User: An arginine in a loop, next to a glutamate and a run of leucines, marks this site on ParE, the toxin of the bacterial type II toxin-antitoxin system parDE. How do variants of an antibody Fv rank against it?

Target: MGSENRIFTVVISEEAAQMLVSHARFLAQVSEAAAARLIEDFQSMAKSLEQFPERNPSLIDPLITPGKYRKLLLERYLLIYQIKGSVVCMDAIVNTRQNYGWLL

Starting Fv: VH: EVQLVQSGAEVKKPGESLKISCKGSGYDFENLETGWVRQMPGKGLEWMGDIIASFSDITYSEKFKVQVTISADKSISTAYLQWSSLKASDTAMYYCAREDFLGLREDFTGIDYWGQGTLVTVSS VL: DIVMTQTPLSLSVTPGQPASISCRSSYSLVDGKGNTYLHWYLQKPGQSPQLLIYKLSNRASGVPDRFSGSGSGTDFTLKISRVEAEDVGVYYCSQDLFIPVTFGQGTKVEIK

Computed backbone of the complex, before any changes:
């Protein structure tokens, strides 16, 4: 709830961190500036989830428990996370131009 | 000056193969996507797919994935759209276009330059 | 696929009068940074499409300021404050946030 001023701890899974590195490495082959922007924007967006992480829509899929995952769009990337108590777990970072059915 | 110059109009028969081209100049061709857009006679625009030549990274619209092949030759800054067996329903104008969907230019995304089009007519 | 729906599909305008074209997307085109991935293209008779407006409201180079774009996450509007003869053609909205890139059906603008 926005009125609660609750602070969450954001943790980034090993899988999500590897996905970020892979995306950044791909971009760096054509633009080091674009790769740097992705990393900076990801860090900023992940930190923003310390407050009001329920503000973002749920990821809807027939194979996923309703409400388990939420998604946050960052340009062409979808940041997928769970809320577990006072912890926000960043589980995946996928390109919106790629098929991400494997996550679901 | 940014330009995309396409190969000339084609008149073909069903079953024939065809490869049309799009040469980009005045920009870093291999590191920006080159897309293909179909416009059937009297109809709207349909995105077919694109390629970023430096990686040969190809993305297709599912509708077109098995109908055409997209490729590029970065040594001559040229993208290609290719059919192995044309059908009458392939009669259309085909545009190539410069895209930036990877976010390589900080304050831009989208399609900013278009080729002049290649009219493909397939008739028996 | 994200469906882009334009209204009207055809528009006859007296020169010097305003024109307005609506576009609706089947899914929000706004990202977490507030960018909106909605673009407008004009295809003049016998020509290739050309970019008019990118990312909701930014005019492409050389586009007159009588063209403006606005909207929300799913509802968008292109306005021409005073239609001129050179503005005739078919206007397309488009999204490129998700694959495949999709276009609206087009709005044909004519001078009456």
């Amino acid at each position: 709830m926005g009125s609660e001023n609750r602070i969450f701890t954001v943790v980034i899974s090993e899988e999500a961190a590897q996905m970020l590195v892979s995306h950044a490495r791909f971009l760096a082959q054509v633009s080091e500036a674009a790769a740097a922007r992705l990393i900076e924007d990801f860090q900023s967006m992940a930190k923003s989830l310390e407050q009001f992480p329920e503000r973002n829509p749920s990821l809807i899929d027939p194979l996923i428990t309703p409400g388990k995952y939420r998604k946050l769009l960052l340009e062409r990337y979808l940041l997928i996370y769970q809320i577990k108590g006072s912890v926000v777990c960043m589980d995946a970072i996928v390109n919106t131009r790629q098929n991400y059915g494997w996550l679901l | 000056e940014v330009q995309l110059v396409q190969s000339g109009a084609e008149v073909k028969k069903p079953g024939e193969s065809l490869k049309i081209s799009c040469k980009g100049s005045g920009y870093d061709f291999e590191n920006l996507e080159t897309g293909w857009v179909r416009q059937m006679p009297g109809k709207g625009l349909e995105w077919m797919g694109d390629i970023i030549a430096s990686f040969s990274d190809i993305t297709y619209s599912e509708k077109f994935k098995v109908q055409v092949t997209i490729s590029a030759d970065k040594s001559i800054s040229t993208a290609y759209l290719q059919w192995s067996s044309l059908k009458a329903s392939d009669t259309a104008m085909y545009y190539c276009a410069r895209e930036d969907f990877l976010g390589l230019r900080e304050d831009f995304t989208g399609i900013d330059y278009w080729g002049q089009g290649t009219l493909v007519t397939v008739s028996s | 696929d994200i469906v882009m729906t334009q209204t009207p599909l055809s528009l006859s305008v007296t020169p010097g009068q305003p024109a307005s074209i609506s576009c609706r997307s089947s899914y929000s085109l706004v990202d977490g940074k507030g960018n909106t991935y909605l673009h407008w293209y004009l295809q003049k008779p016998g020509q290739s499409p050309q970019l008019l407006i990118y990312k909701l409201s930014n005019r492409a180079s050389g586009v007159p300021d009588r063209f403006s774009g606005s909207g929300s996450g799913t509802d968008f509007t292109l306005k021409i404050s005073r239609v001129e003869a050179e503005d005739v053609g078919v206007y397309y909205c488009s999204q490129d946030l998700f694959i495949p890139v999709t276009f609206g059906q087009g709005t044909k603008v004519e001078i009456k």

Reply: All structures and binding outcomes here are computed, and none has been checked by experiment. Binder residues carry H: or L: for the heavy or light chain, and target residues have no prefix. Numbering is sequential along each chain.

User: The first trial pairs H:D50K in CDR-H2 with L:Y27F in CDR-L1. What happens?

Reply: The starting Fv cannot be placed reliably on ParE, so its contacts are unknown. The pair is predicted to diminish binding. The variant's placement is also uncertain, and the charge reversal cannot be separated from the lost hydroxyl.

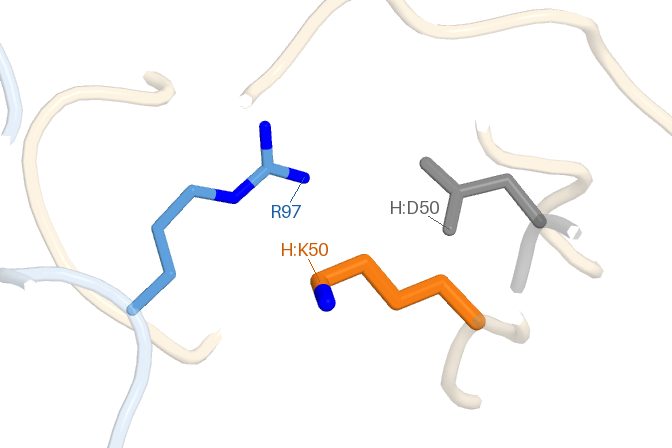
H:D50K near Arg97, with the old side chain gray, the new one orange and the target blue. Each close-up shows one of several predicted models, with close polar atoms joined by dashes; the text counts only contacts that most of the models share.

User: What about L:Y27L with L:D31F, both in CDR-L1?

Reply: Neither original residue has known partners, and predicted binding is weaker than for the start. The loop becomes more hydrophobic, but no dependable structure links that to the result.

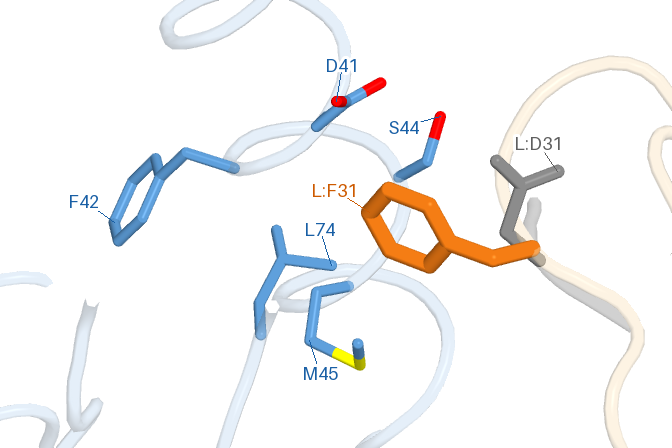
L:D31F near Asp41, Phe42, Ser44, Met45 and Leu74, with the old binder laid onto the new pose.

User: And H:D57L in CDR-H2 with L:K33V in CDR-L1?

Reply: Two charged residues with unresolved contacts become aliphatic. This variant is predicted to bind more weakly, and its position is too uncertain to say why.

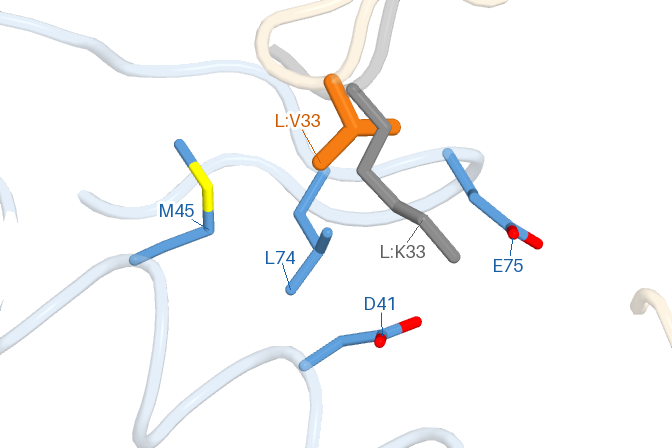
L:K33V near Asp41, Met45, Leu74 and Glu75.

User: How does L:K33Y fare alone?

Reply: Replacing that same lysine with an aromatic ring bearing a hydroxyl is disfavored by the calculation. There are no trustworthy contacts to explain it.

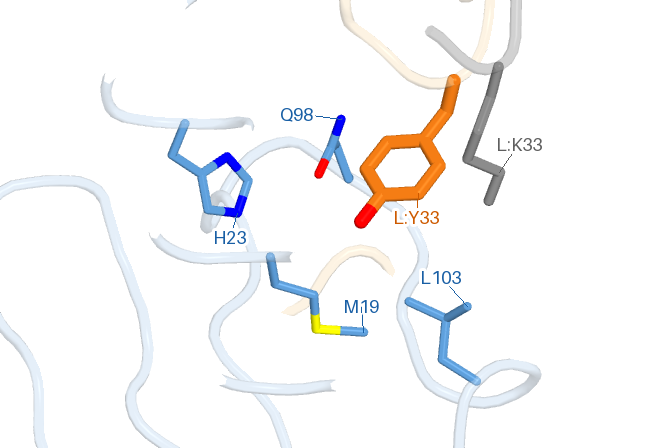
L:K33Y near Met19, His23, Gln98 and Leu103, with the old binder superimposed on the new pose.

User: And L:D31V alone?

Reply: The aspartate, its partners unknown, becomes a small branched hydrophobe. Predicted binding is weaker, again without a settled pose. Since the variant with phenylalanine here also loses ground, the position may prefer a polar side chain.

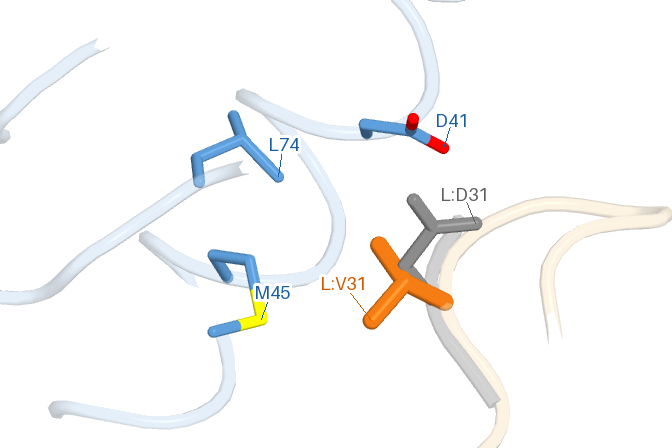
L:D31V near Asp41, Met45 and Leu74, with the old binder overlaid on the new pose.

User: What does H:G110E do in CDR-H3?

Reply: It puts an acidic side chain on a glycine whose surroundings are uncertain. Predicted binding is essentially unchanged. The glutamate makes no consistent contact with ParE, which may be why it matters little. The start remains the working design.

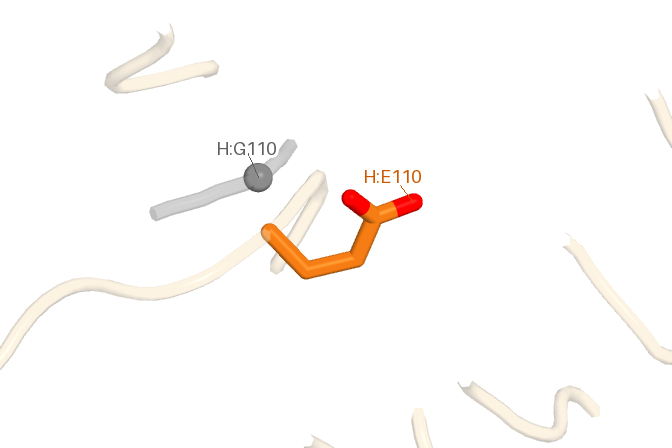
H:G110E, with no target residue close enough to draw.

User: What about H:D57Q together with L:I99F in CDR-L3?

Reply: Neither the aspartate nor the isoleucine has assignable contacts. The pair is predicted to boost binding and enters the working design. The complex now has a defined pose, in which L:Phe99 lies against Arg76 and Arg97 while H:Gln57 grazes Phe26 and Arg97. An aromatic ring offers arginine a broad, flat surface, which plausibly helps, though either substitution could be responsible.

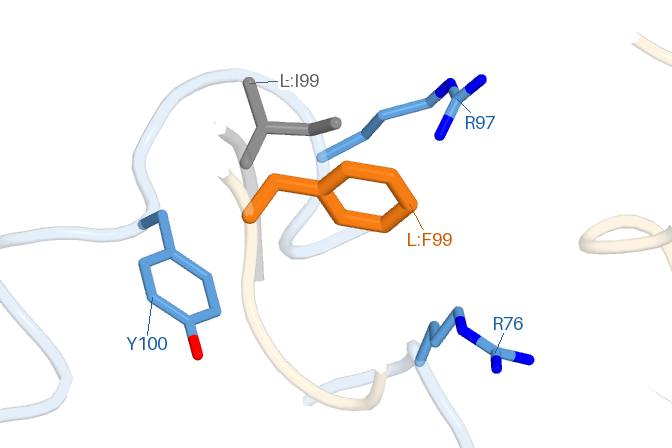
L:I99F near Arg76, Arg97 and Tyr100.

User: How about H:F101N in CDR-H3 with L:Y27H?

Reply: In the working design, H:Phe101 rests on Arg76 and L:Tyr27 just brushes Lys71. The variant is predicted to bind far more weakly, and its pose becomes unreliable. Losing the ring against Arg76 is a possible cause, but the trial does not isolate it.

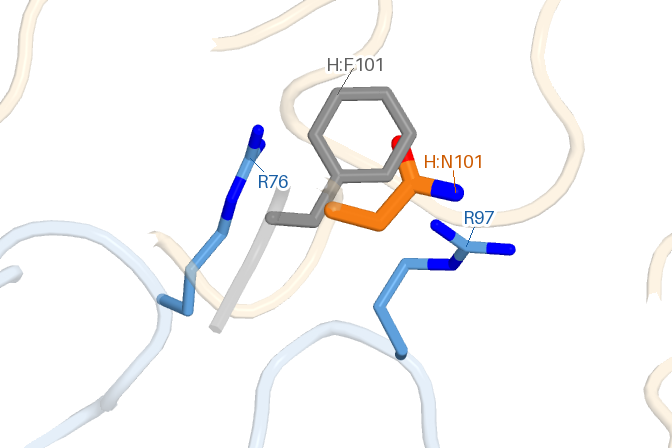
H:F101N near Arg76 and Arg97.

User: And H:E106S with H:T109G, both in CDR-H3?

Reply: H:Glu106 lies against Arg37 on a target helix, and H:Thr109 hydrogen-bonds to Arg76. Predicted binding is much weaker, with no clear placement. Serine lacks glutamate's reach and charge, and glycine has no side chain, so the loop may lose its hold on both arginines.

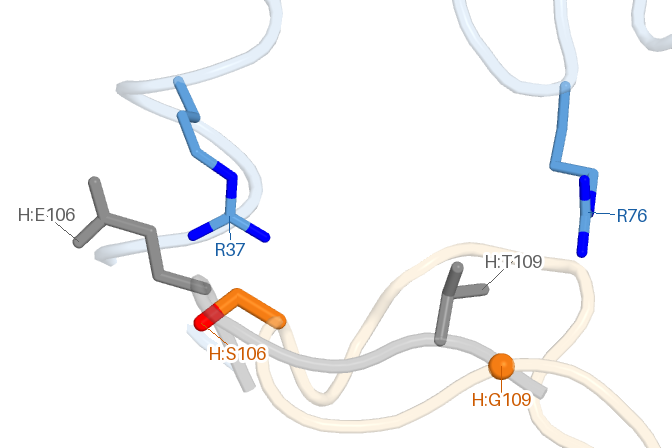
H:E106S and H:T109G near Arg37 and Arg76.

User: What comes of H:F101P with H:E106N?

Reply: These replace the ring on Arg76 and the glutamate on Arg37. The pair is strongly disfavored by the calculation, and new contacts cannot be assigned. Proline may distort the loop, while asparagine gives up a charge suited to arginine. Either could account for the loss.

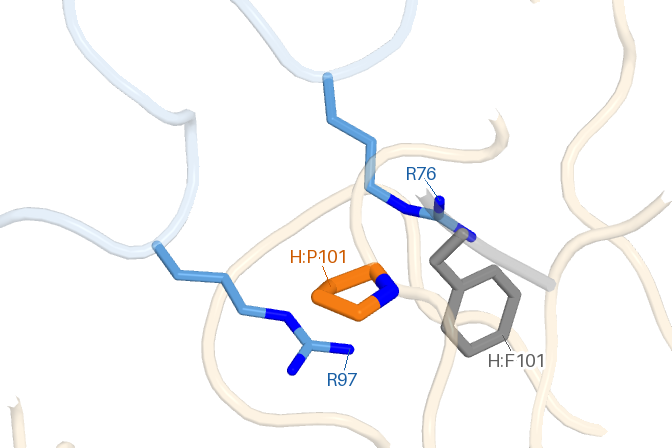
H:F101P near Arg76 and Arg97.

User: What about L:Y37N in CDR-L1 with L:F98W in CDR-L3?

Reply: L:Tyr37 sits against Arg76, and L:Phe98 against Leu73 on a target strand. Together the substitutions are predicted to diminish binding sharply, leaving the pose unresolved. Asparagine may be too small to cover the arginine, or tryptophan too bulky beside the leucine.

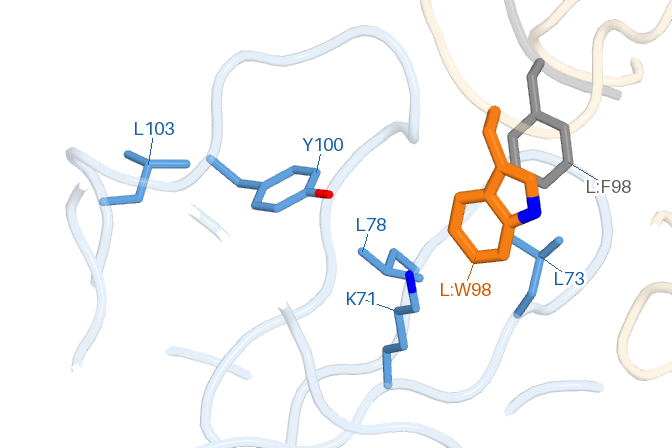
L:F98W near Lys71, Leu73, Leu78, Tyr100 and Leu103.

User: And H:F55A in CDR-H2?

Reply: H:Phe55 contacts Phe26, Gln29 and Val30 along a target helix. The alanine variant is predicted to bind more tightly and becomes the working design. H:Ala55 touches only Phe26, but H:Gln57 now settles against Phe26 too, and L:Phe98 gains contact with Leu104. The large ring may have kept the rest of the Fv from seating closely.

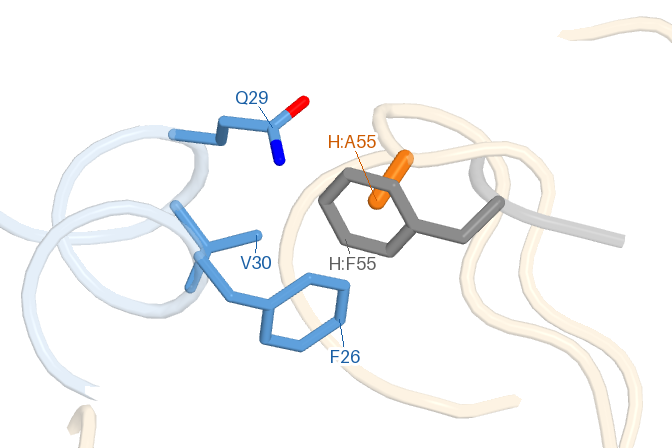
H:F55A near Phe26, Gln29 and Val30.

User: How does H:F101Y with L:Y27L compare?

Reply: H:Phe101 presses on Arg76 and hydrogen-bonds to it through the binder backbone, while L:Tyr27 now rests on Leu104. Predicted binding is far weaker. H:Tyr101 keeps both interactions and also reaches Arg97, whereas L:Leu27 has no lasting target contact. That points to the loss of L:Tyr27, although a cost from the new hydroxyl on H:Tyr101 cannot be excluded.

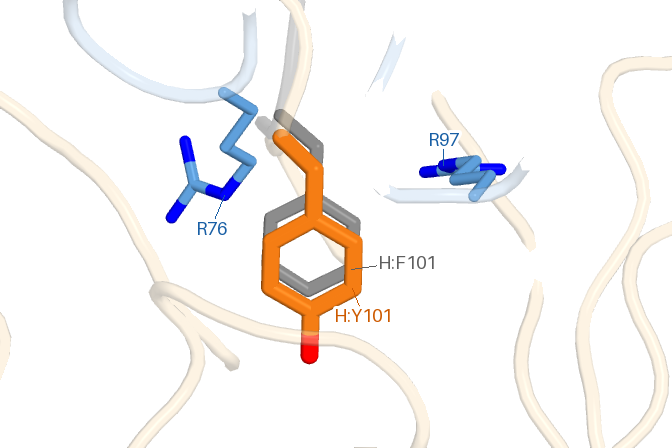
H:F101Y near Arg76 and Arg97.

User: What does H:R105Y do in CDR-H3?

Reply: H:Arg105 makes only glancing contact with Arg37. The substitution is predicted to diminish binding. The tyrosine finds no stable partner on ParE, and so small a change in contacts does not explain the result.

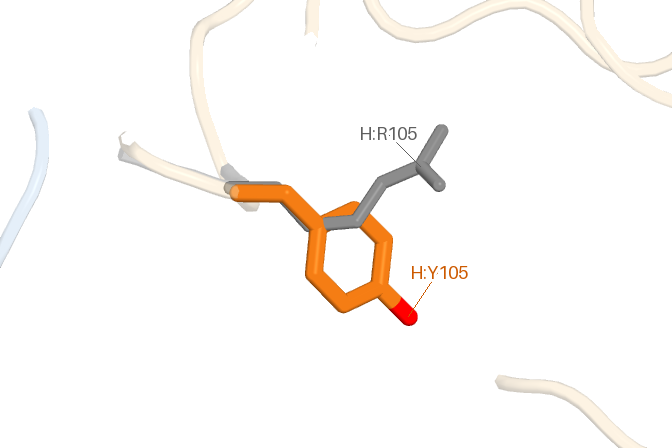
H:R105Y, with no target residue near enough to show.

User: And H:N31R in CDR-H1 with L:K33F?

Reply: H:Asn31 touches Val30. L:Lys33 lies against Asp41 and Leu74 and forms salt bridges with Asp41 and Glu75. The pair is favored by the calculation and joins the working design. H:Arg31 hydrogen-bonds to the backbone of Val30, while L:Phe33 gives up the salt bridges and nestles against Asp41, Met45 and Leu74.

Nonpolar packing may repay the lost charge pairs. However, the variants with valine or tyrosine at this position rank below the start, so any benefit may depend on phenylalanine itself or on the intervening substitutions. The gain could also come from H:Arg31.

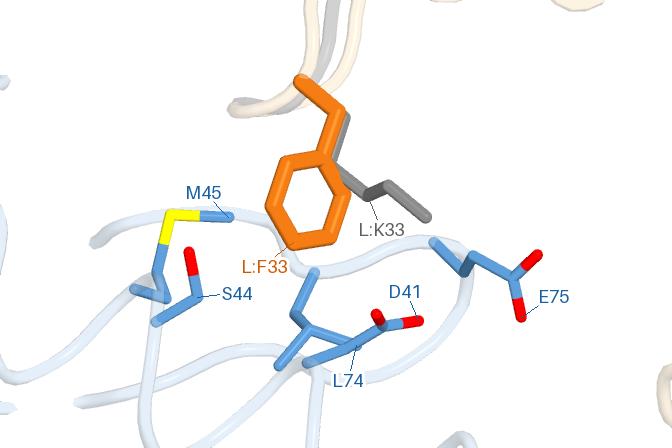
L:K33F near Asp41, Ser44, Met45, Leu74 and Glu75.

User: Which design ranks highest overall?

Reply: The one carrying H:N31R, H:F55A, H:D57Q, L:K33F and L:I99F. It is predicted to bind far more tightly than the start, with a confidently modelled interface.

Its sequence: VH: EVQLVQSGAEVKKPGESLKISCKGSGYDFERLETGWVRQMPGKGLEWMGDIIASASQITYSEKFKVQVTISADKSISTAYLQWSSLKASDTAMYYCAREDFLGLREDFTGIDYWGQGTLVTVSS VL: DIVMTQTPLSLSVTPGQPASISCRSSYSLVDGFGNTYLHWYLQKPGQSPQLLIYKLSNRASGVPDRFSGSGSGTDFTLKISRVEAEDVGVYYCSQDLFFPVTFGQGTKVEIK

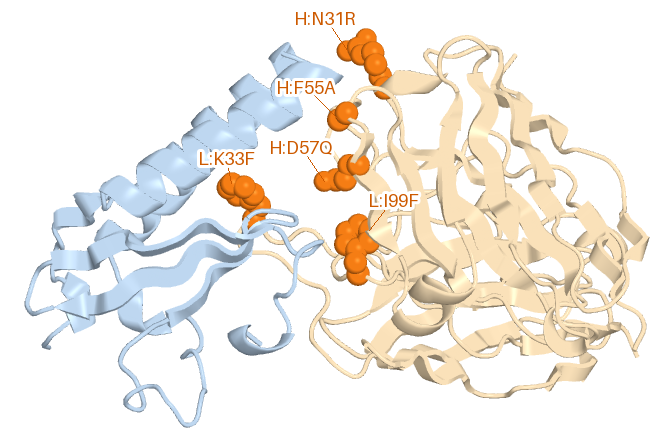
The whole final complex, with ParE pale blue, the binder pale orange and side chains that differ from the start as orange spheres.

User: So what does this target want from a binder?

Reply: The predictions favor aromatic and acidic partners for its arginines. Arg76 is enclosed by H:Phe101, L:Tyr37, L:Leu97 and L:Phe99, with a salt bridge from L:Asp96 and a hydrogen bond from H:Thr109. Arg97 pairs with H:Glu33 and H:Asp50, and Arg37 with H:Glu106.

Around these, the models favor hydrophobic side chains of fitting size. H:Ala55, H:Ile52 and H:Leu102 cover the helix bearing Phe26, Leu27 and Val30. L:Phe98 meets Leu73, Tyr100 and Leu104, and L:Phe33 meets Met45 and Leu74. Polar groups complete the interface, with L:Tyr27 hydrogen-bonding to Lys71, and L:Asp31 and H:Arg31 to the target backbone.

Single substitutions argue against phenylalanine in place of H:Ala55, valine in place of L:Asp31 and tyrosine in place of H:Arg105. With less certainty about each position, since those substitutions come in pairs, the predictions also disfavor replacing L:Tyr27, enlarging L:Phe98, or removing the rings, acids and hydrogen bonds around the target's arginines.